# A nanobody against a Cupriavidus monooxygenase

The target was the antibiotic biosynthesis monooxygenase from Cupriavidus.

Target sequence: MLAVVAQIKVKPGAEAEFEKVAAELVAASRQEKGCLEYTLWRTAETGLYAFTEKYRDADAVDAHRKSEHFRSIGKAMGAFMDGPPNVLRLSAI

Starting nanobody, numbered sequentially rather than by an antibody scheme: QVQLVESGGGSVQPGESLRLSCQASGRISSLNEMAWYRQAPGKQRELVARIASDGSTLYGDSAWGRFTISRDNTRNTVYLQMTSLNVEDTAVYYCNGEKYPGGNYFGFDEYWGRGTQVTVSS

Modelled complex:
Amino acid sequence: MLAVVAQIKVKPGAEAEFEKVAAELVAASRQEKGCLEYTLWRTAETGLYAFTEKYRDADAVDAHRKSEHFRSIGKAMGAFMDGPPNVLRLSAI
Amino acid sequence: QVQLVESGGGSVQPGESLRLSCQASGRISSLNEMAWYRQAPGKQRELVARIASDGSTLYGDSAWGRFTISRDNTRNTVYLQMTSLNVEDTAVYYCNGEKYPGGNYFGFDEYWGRGTQVTVSS
């Protein structure tokens, strides 16, 4: 079982638009056969968000990144992001 | 614009080893991730192995314990060392690269090679 934690800072004033686009990514990602969890979180800091994601295996992670919804919606999310995300790739112990 | 060219494919017998190479037209250090995929006749393309710029690796179930991905920035090449080959490893093997414009993990450019055939038969 593999997990990803991605922290994203959003441009000031773009929070509502980011959340709308990111909700589409969450909904589509939850339909993936190998995706076990996909959740967007607000943090205590305005404009700072996190995704938490869980996958069955390496093939499931790859399928997510190659999906049409990741590539198209992920690109659209980039317009609202304030810099690159901080991404942790995790393996279960 | 990055171009990827695979080489090292061929016909081998079961139990033998083979090393695939993928040469990039630009520096491979500019690619955030490099990978090998394969597609057997009548099957979907599947991940074999992936290597990030920091050297971390991920192996698909079919490759685990038998195949090793590595990259050599001085030779501008990524390798797939395959050992203990069997008939189920017969496929076209593709090199793949990803570049994150502006460091954006979510919005990457993707590059594919044309593939190299690996055939395992007695």

All structures and binding effects here were predicted by computation, and none was measured.

## CDR3, CDR2 and the target's helices

Trial 1 was E110D in CDR3. The way I saw the prediction, it was a non-event for binding. E110 had formed salt bridges with target K66 and R71 and also leaned against K66. The shorter aspartate gave up that packing but kept both bridges, suggesting that charge mattered more than reach. The starting design remained the incumbent, the best design so far.

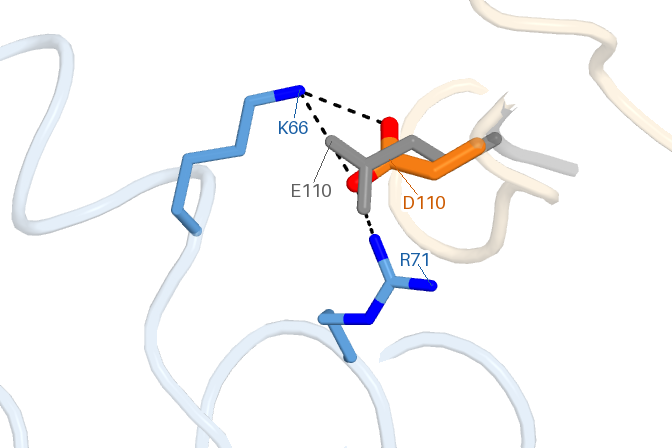
E110D beside target K66 and R71, with the old side chain in gray, the new one in orange and target residues in blue. Each close-up shows one of several predicted models, with close polar atoms joined by dashes; the text goes by what most predictions agree on, which may be fewer bonds.

With F106V in place in trial 2, the binder was predicted to underperform the incumbent. This CDR3 phenylalanine had nestled among target I8, F51, F70, G74, M77, M81 and P85, a largely hydrophobic pocket. The variant could not be placed reliably on the target, plausibly because a short, branched valine cannot fill the space of a ring.

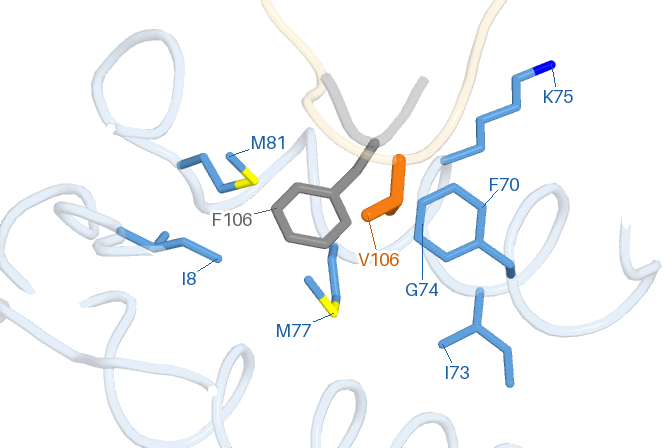
F106V with target I8, F70, I73, G74, K75, M77 and M81.

When it came to L58I in CDR2, trial 3, predicted binding stayed where it was. Leucine had rested against target A58, whereas isoleucine touched target R89, and binder N96 lost its hydrogen bond to target K66. One aliphatic side chain apparently served as well as the other, and the incumbent kept its leucine.

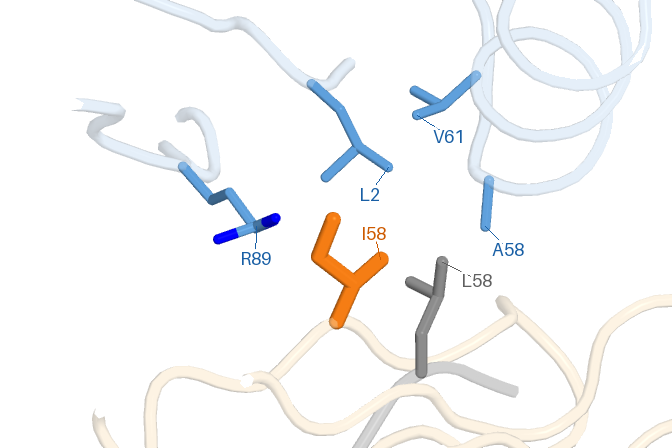
L58I with target L2, A58, V61 and R89.

On the prediction for trial 4, N96S in CDR3 made binding no different. Asparagine had hydrogen-bonded to target K66, while serine found no lasting partner. Binder S56 gained a hydrogen bond to target R89 and binder L58 reached target V61, but binder F106 and E110 lost packing against target I8 and K66, respectively. These shifts may have cancelled out, and serine was not adopted.

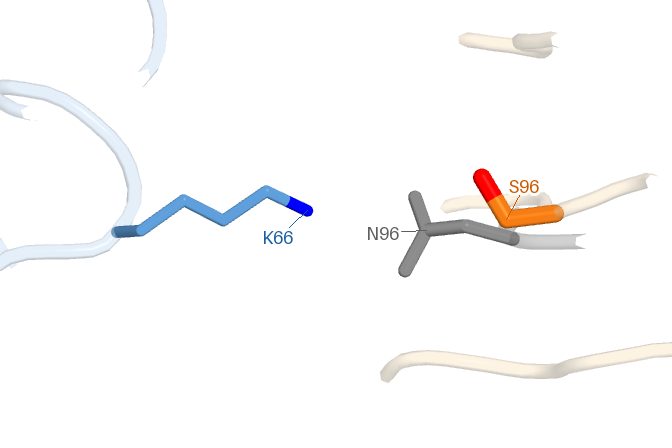
N96S with target K66.

Trial 5 was F106L, and modeling suggested that the binder lost affinity for the target. Where phenylalanine had spanned the pocket from target I8 to P85, leucine yielded no dependable binding arrangement. Taken with the valine result, this implied that being hydrophobic was not enough and that the pocket preferred a large, flat ring.

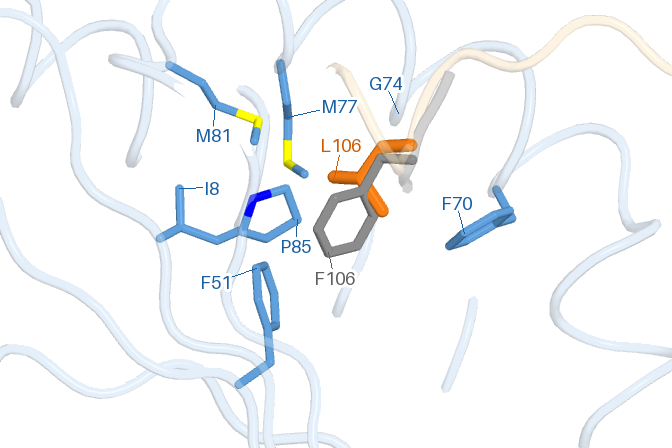
F106L with target I8, F51, F70, G74, M77, M81 and P85.

Trial 6 combined F106H and F108N in CDR3, which I read as a predicted loss for binding. F106 had occupied the pocket and F108 had lain against target R65, F70 and R71, but the variant's placement was uncertain. Both replacements traded hydrophobic surface for smaller, polar groups, so neither could be blamed alone. The starting design was still the incumbent.

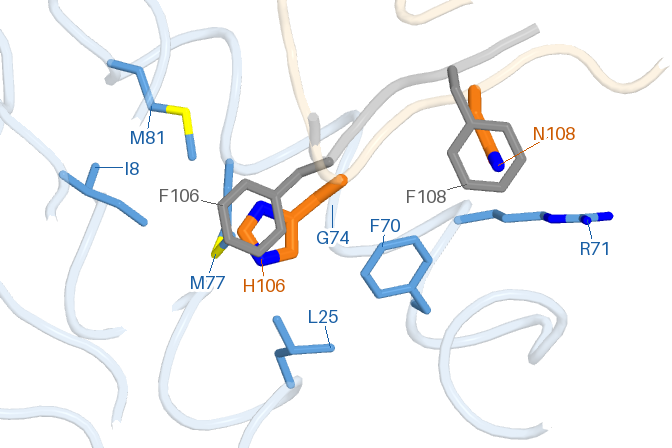
F106H and F108N with target I8, L25, F70, R71, G74, M77 and M81.

With G103D and F106Y in CDR3, the trial 7 binder was predicted to outperform the incumbent. G103 had only grazed target P84 and P85, whereas aspartate settled against P84. Tyrosine kept most of the pocket contacts, exchanging target P85 for L25. Elsewhere, binder L58 picked up target V61, and binder E110 stopped leaning on target K66. Added loop contact or a fuller pocket could each have helped, and this trial could not separate them. Both replacements were carried forward.

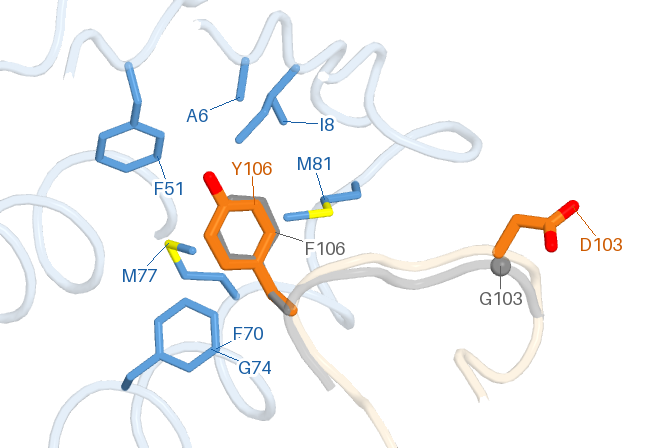
F106Y and G103D with target A6, I8, F51, F70, G74, M77 and M81.

## The target's charged surface

When it came to Y100K in CDR3, trial 8, predicted binding got far worse. Y100 had hydrogen-bonded to target R65 and R89, and the lysine variant produced no trustworthy complex. The likely trouble was that lysine removed those bonds while bringing a positive charge close to arginines.

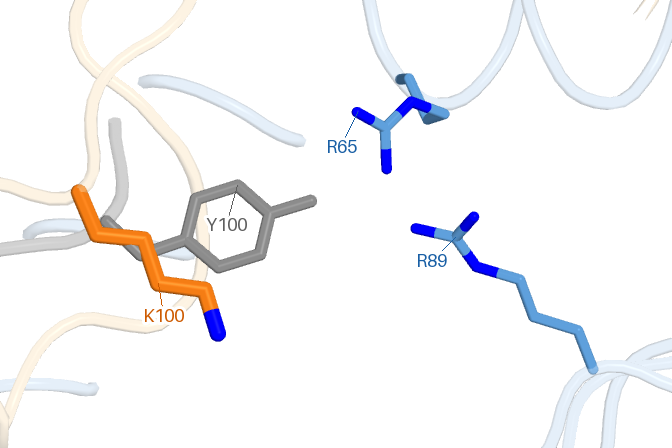
Y100K with target R65 and R89.

Trial 9 paired E33D in CDR1 with E110N in CDR3, and on this prediction binding was much weaker. E33 had formed a salt bridge with target R89, and E110 with target K66 and R71. The variant's contacts could not be established. Shortening one acid may have put its partner out of reach, and neutralizing the other ruled out its salt bridges, but their shares of the loss were unknown. Neither was kept.

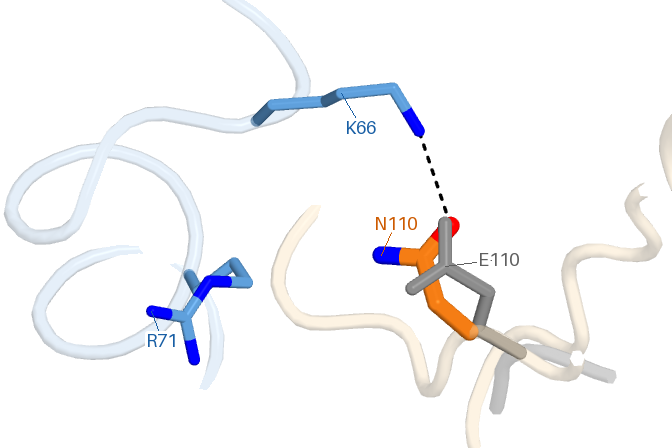
E110N with target K66 and R71.

In trial 10, modeling suggested that upon F108Y the binder gained affinity. The ring still lay against target R65, F70 and R71, but the residue now hydrogen-bonded to R71 and to the backbone of R65, while its own backbone bonded to target K75. Binder Y37 gained a hydrogen bond to target K66, and binder D109 a salt bridge with target K75. Binder Y105 reached target V4 but lost a hydrogen bond to target R65. A hydroxyl seemed to suit these polar surroundings, and this variant became the incumbent.

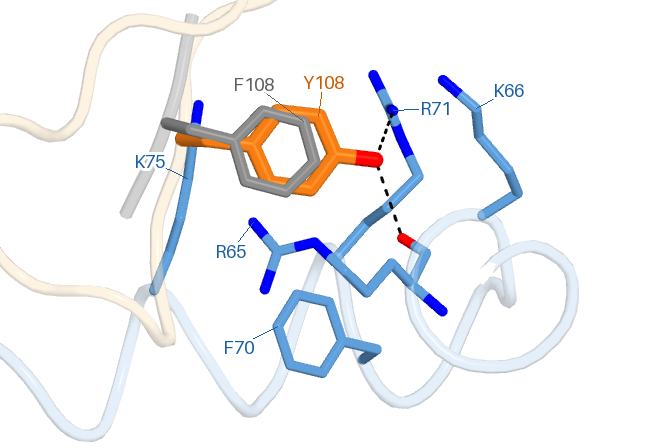
F108Y with target R65, K66, F70, R71 and K75.

Trial 11 was L58E, and as I saw it, the result was a large predicted loss for binding. In the incumbent, this CDR2 leucine touched target L2, A58 and V61, while the glutamate variant had no convincing fit. A nonpolar patch is a poor home for a carboxylate, which would explain why isoleucine had been tolerated and glutamate was not.

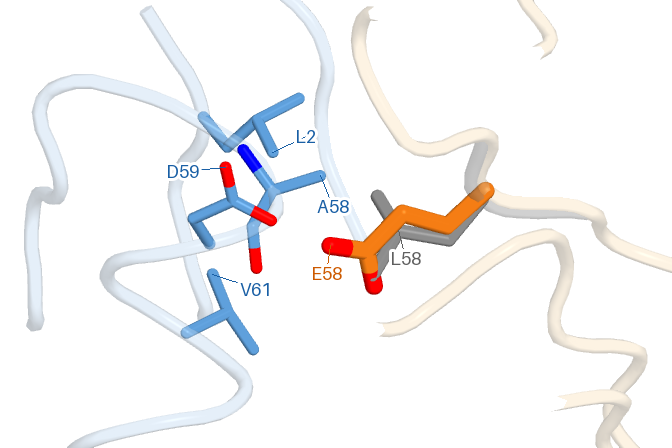
L58E, overlaid on the earlier design's pose, with target L2, A58, D59 and V61.

## CDR3 in and around the pocket

With Y105F in place in trial 12, the binder was expected to fall short of the incumbent. Y105 had contacted target V4, R65, V87 and R89, with a hydrogen bond from its backbone to R65. Phenylalanine kept only the packing against target R65 and V87, and binder Y108 lost its backbone bond to target K75. I inferred that the hydroxyl helped seat the ring. Y105 stayed.

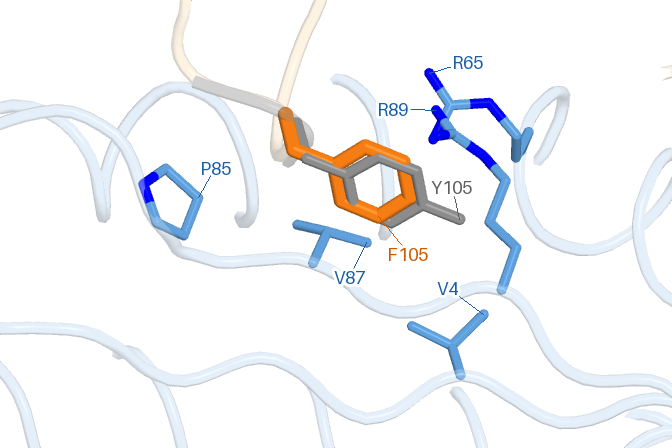
Y105F with target V4, R65, P85, V87 and R89.

When it came to trial 13, the reversion Y106F, modeled binding got worse. In this incumbent, Y106 filled the pocket, hydrogen-bonded to target E53 and made a backbone-to-backbone bond with target K75. Phenylalanine kept the packing and added target P85, but made neither bond. Binder Y108 and D109 lost their links to target K75, and binder Y105 traded its contact with target V4 for a hydrogen bond to R65.

Because D103 was still present, this trial isolated a benefit of tyrosine at 106, probably its ability to satisfy a polar partner in a greasy pocket. Tyrosine was retained.

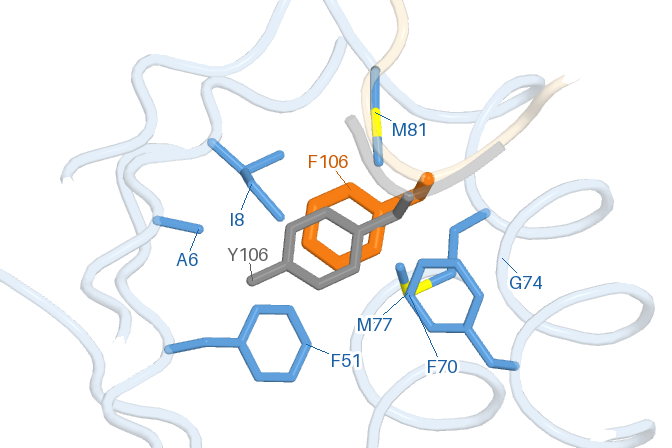
Y106F with target A6, I8, F51, F70, G74, M77 and M81.

Trial 14 repeated E110D on the current incumbent, and on this prediction binding was no different. Both acids bridged to target K66 and R71, although hydrogen bonds from binder Y37 to target K66 and from binder Y108 to target K75 disappeared. Charge again seemed to be what counted, and the incumbent stood.

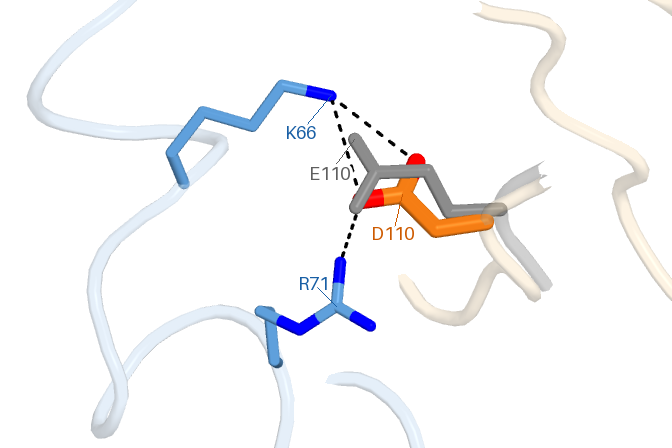
E110D with target K66 and R71.

Trial 15 brought N104V and D109K together, and modeling suggested a steep loss of affinity. N104 had rested on target M81 and D109 had paired with target K75, but no reliable complex emerged for the variant. Lysine facing lysine was one suspect, and a branched valine straining the loop was another. The effects could not be separated, and both replacements were dropped.

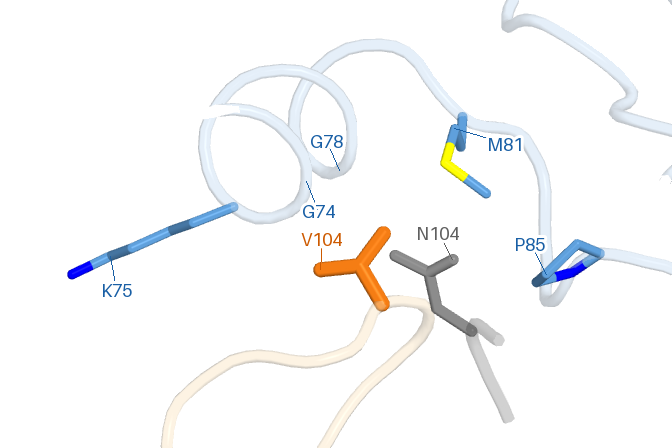
N104V with target G74, K75, G78, M81 and P85.

Trial 16 was Y108S, which to my eye was a predicted non-event for binding. Tyrosine's packing and hydrogen bonds gave way to glancing contact with target R65, F70, R71 and K75. Binder Y105 gained a hydrogen bond to target R65 and binder E110 leaned on target K66, while binder Y106 lost target M81. The contacts did not explain why so little changed. Since serine matched tyrosine and tyrosine had beaten phenylalanine, polarity may have mattered more than the ring. The incumbent kept Y108.

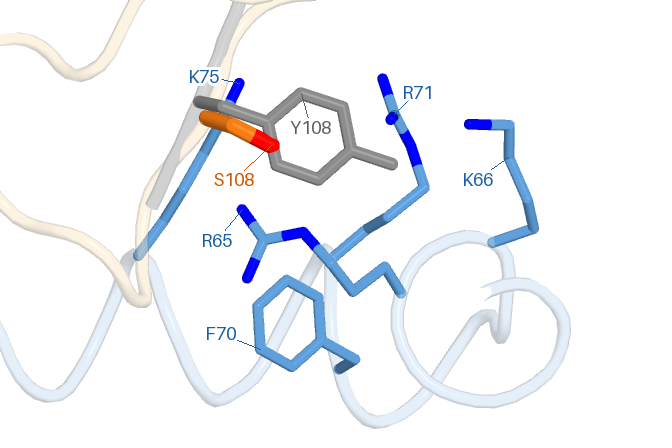
Y108S with target R65, K66, F70, R71 and K75.

With N96S in place again in trial 17, the binder was predicted to match the incumbent. By now N96 only brushed target K66, so serine, which made no persistent contact, probably had little to lose. The backbone bond from binder Y108 to target K75 also went, at no evident cost. N96 stayed.

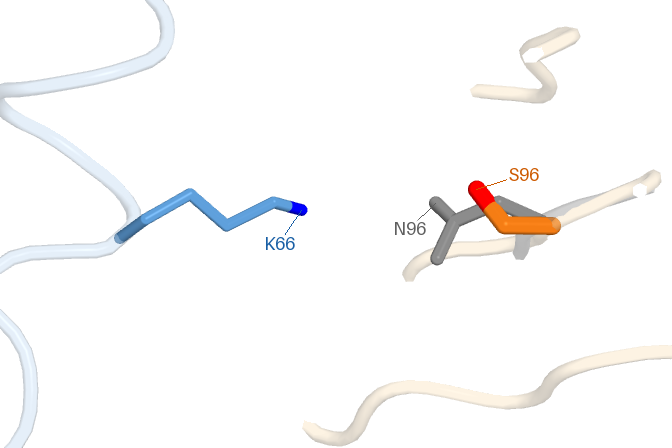
N96S with target K66.

When it came to Y105W in trial 18, computed binding got much worse. Tryptophan kept the backbone bond to target R65 and the packing against R65, V87 and R89, but lost V4. Binder Y106 exchanged target M81 for L25, and binder Y108 lost its bond to target K75. The bulkier ring may have displaced the loop, though these modest changes did not fully account for so large a drop. The incumbent was unchanged.

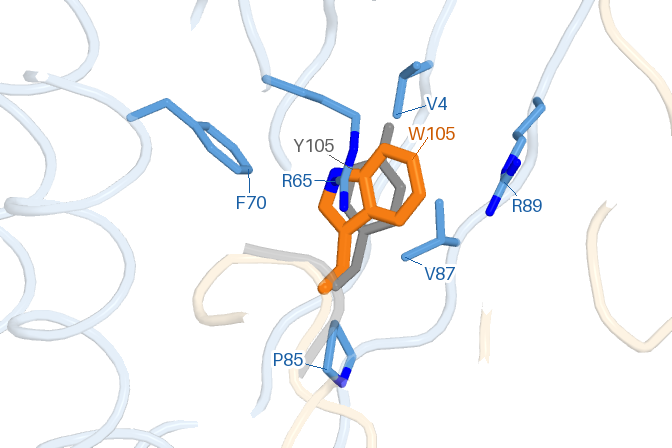
Y105W with target V4, R65, F70, P85, V87 and R89.

On the prediction for trial 19, G107N made binding stronger. Glycine had hardly reached target G74 and K75, whereas asparagine lay against K75, and binder N104 gained contact with target P85. In exchange, binder L58 lost target V61, and binder Y108 and D109 lost their hydrogen bond and salt bridge to target K75. The contacts were thus mixed, but a side chain here may have added useful surface or steadied the loop. The replacement was kept.

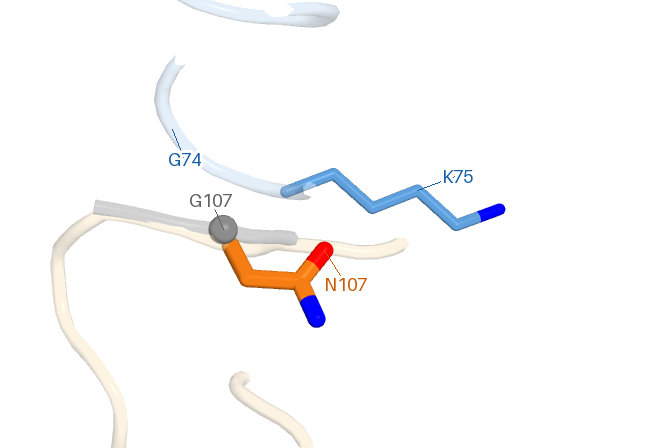
G107N with target G74 and K75.

## The whole interface

The best design overall came from trial 19 and carried G103D, F106Y, G107N and F108Y, all in CDR3. It was predicted to bind far better than the starting nanobody, and its interface was modeled with confidence.

Final sequence: QVQLVESGGGSVQPGESLRLSCQASGRISSLNEMAWYRQAPGKQRELVARIASDGSTLYGDSAWGRFTISRDNTRNTVYLQMTSLNVEDTAVYYCNGEKYPGDNYYNYDEYWGRGTQVTVSS

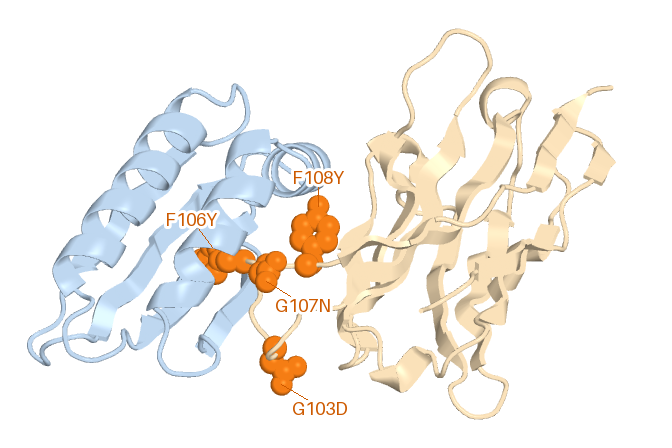
The whole final complex, with the target in pale blue, the binder in pale orange and side chains that differ from the start as orange spheres.

The predictions favored a large aromatic side chain at binder position 106, seated among target A6, I8, F51, F70, G74 and M77. Tyrosine, which also reached target E53, did best, while valine and leucine fell below phenylalanine. They also favored tyrosine at 105, against target V4, R65, V87 and R89, where removing the hydroxyl hurt and enlarging the ring hurt more. Asparagine beat glycine at 107, and position 108 did equally well with tyrosine or serine. D103 came along with an improvement but was never tested alone.

Around that core, the favored design met the target's basic residues with acids and hydrogen-bonding groups. Binder E33 faced target R89, binder Y100 faced target R65, and binder E110, where aspartate also served, faced target K66 and R71. Binder E98 bridged to target R65 and K66, and binder Y37, L47 and R50 gathered around target D62, though none of these was varied. Binder position 58 suited leucine or isoleucine, and position 96 tolerated serine.

The predictions argued most strongly against lysine at 100, glutamate at 58 and tryptophan at 105, along with the pairs E33D with E110N and N104V with D109K. They favored keeping the pocket filled with a ring, the small nonpolar patch free of charge, and positive side chains away from the target's arginines and lysines.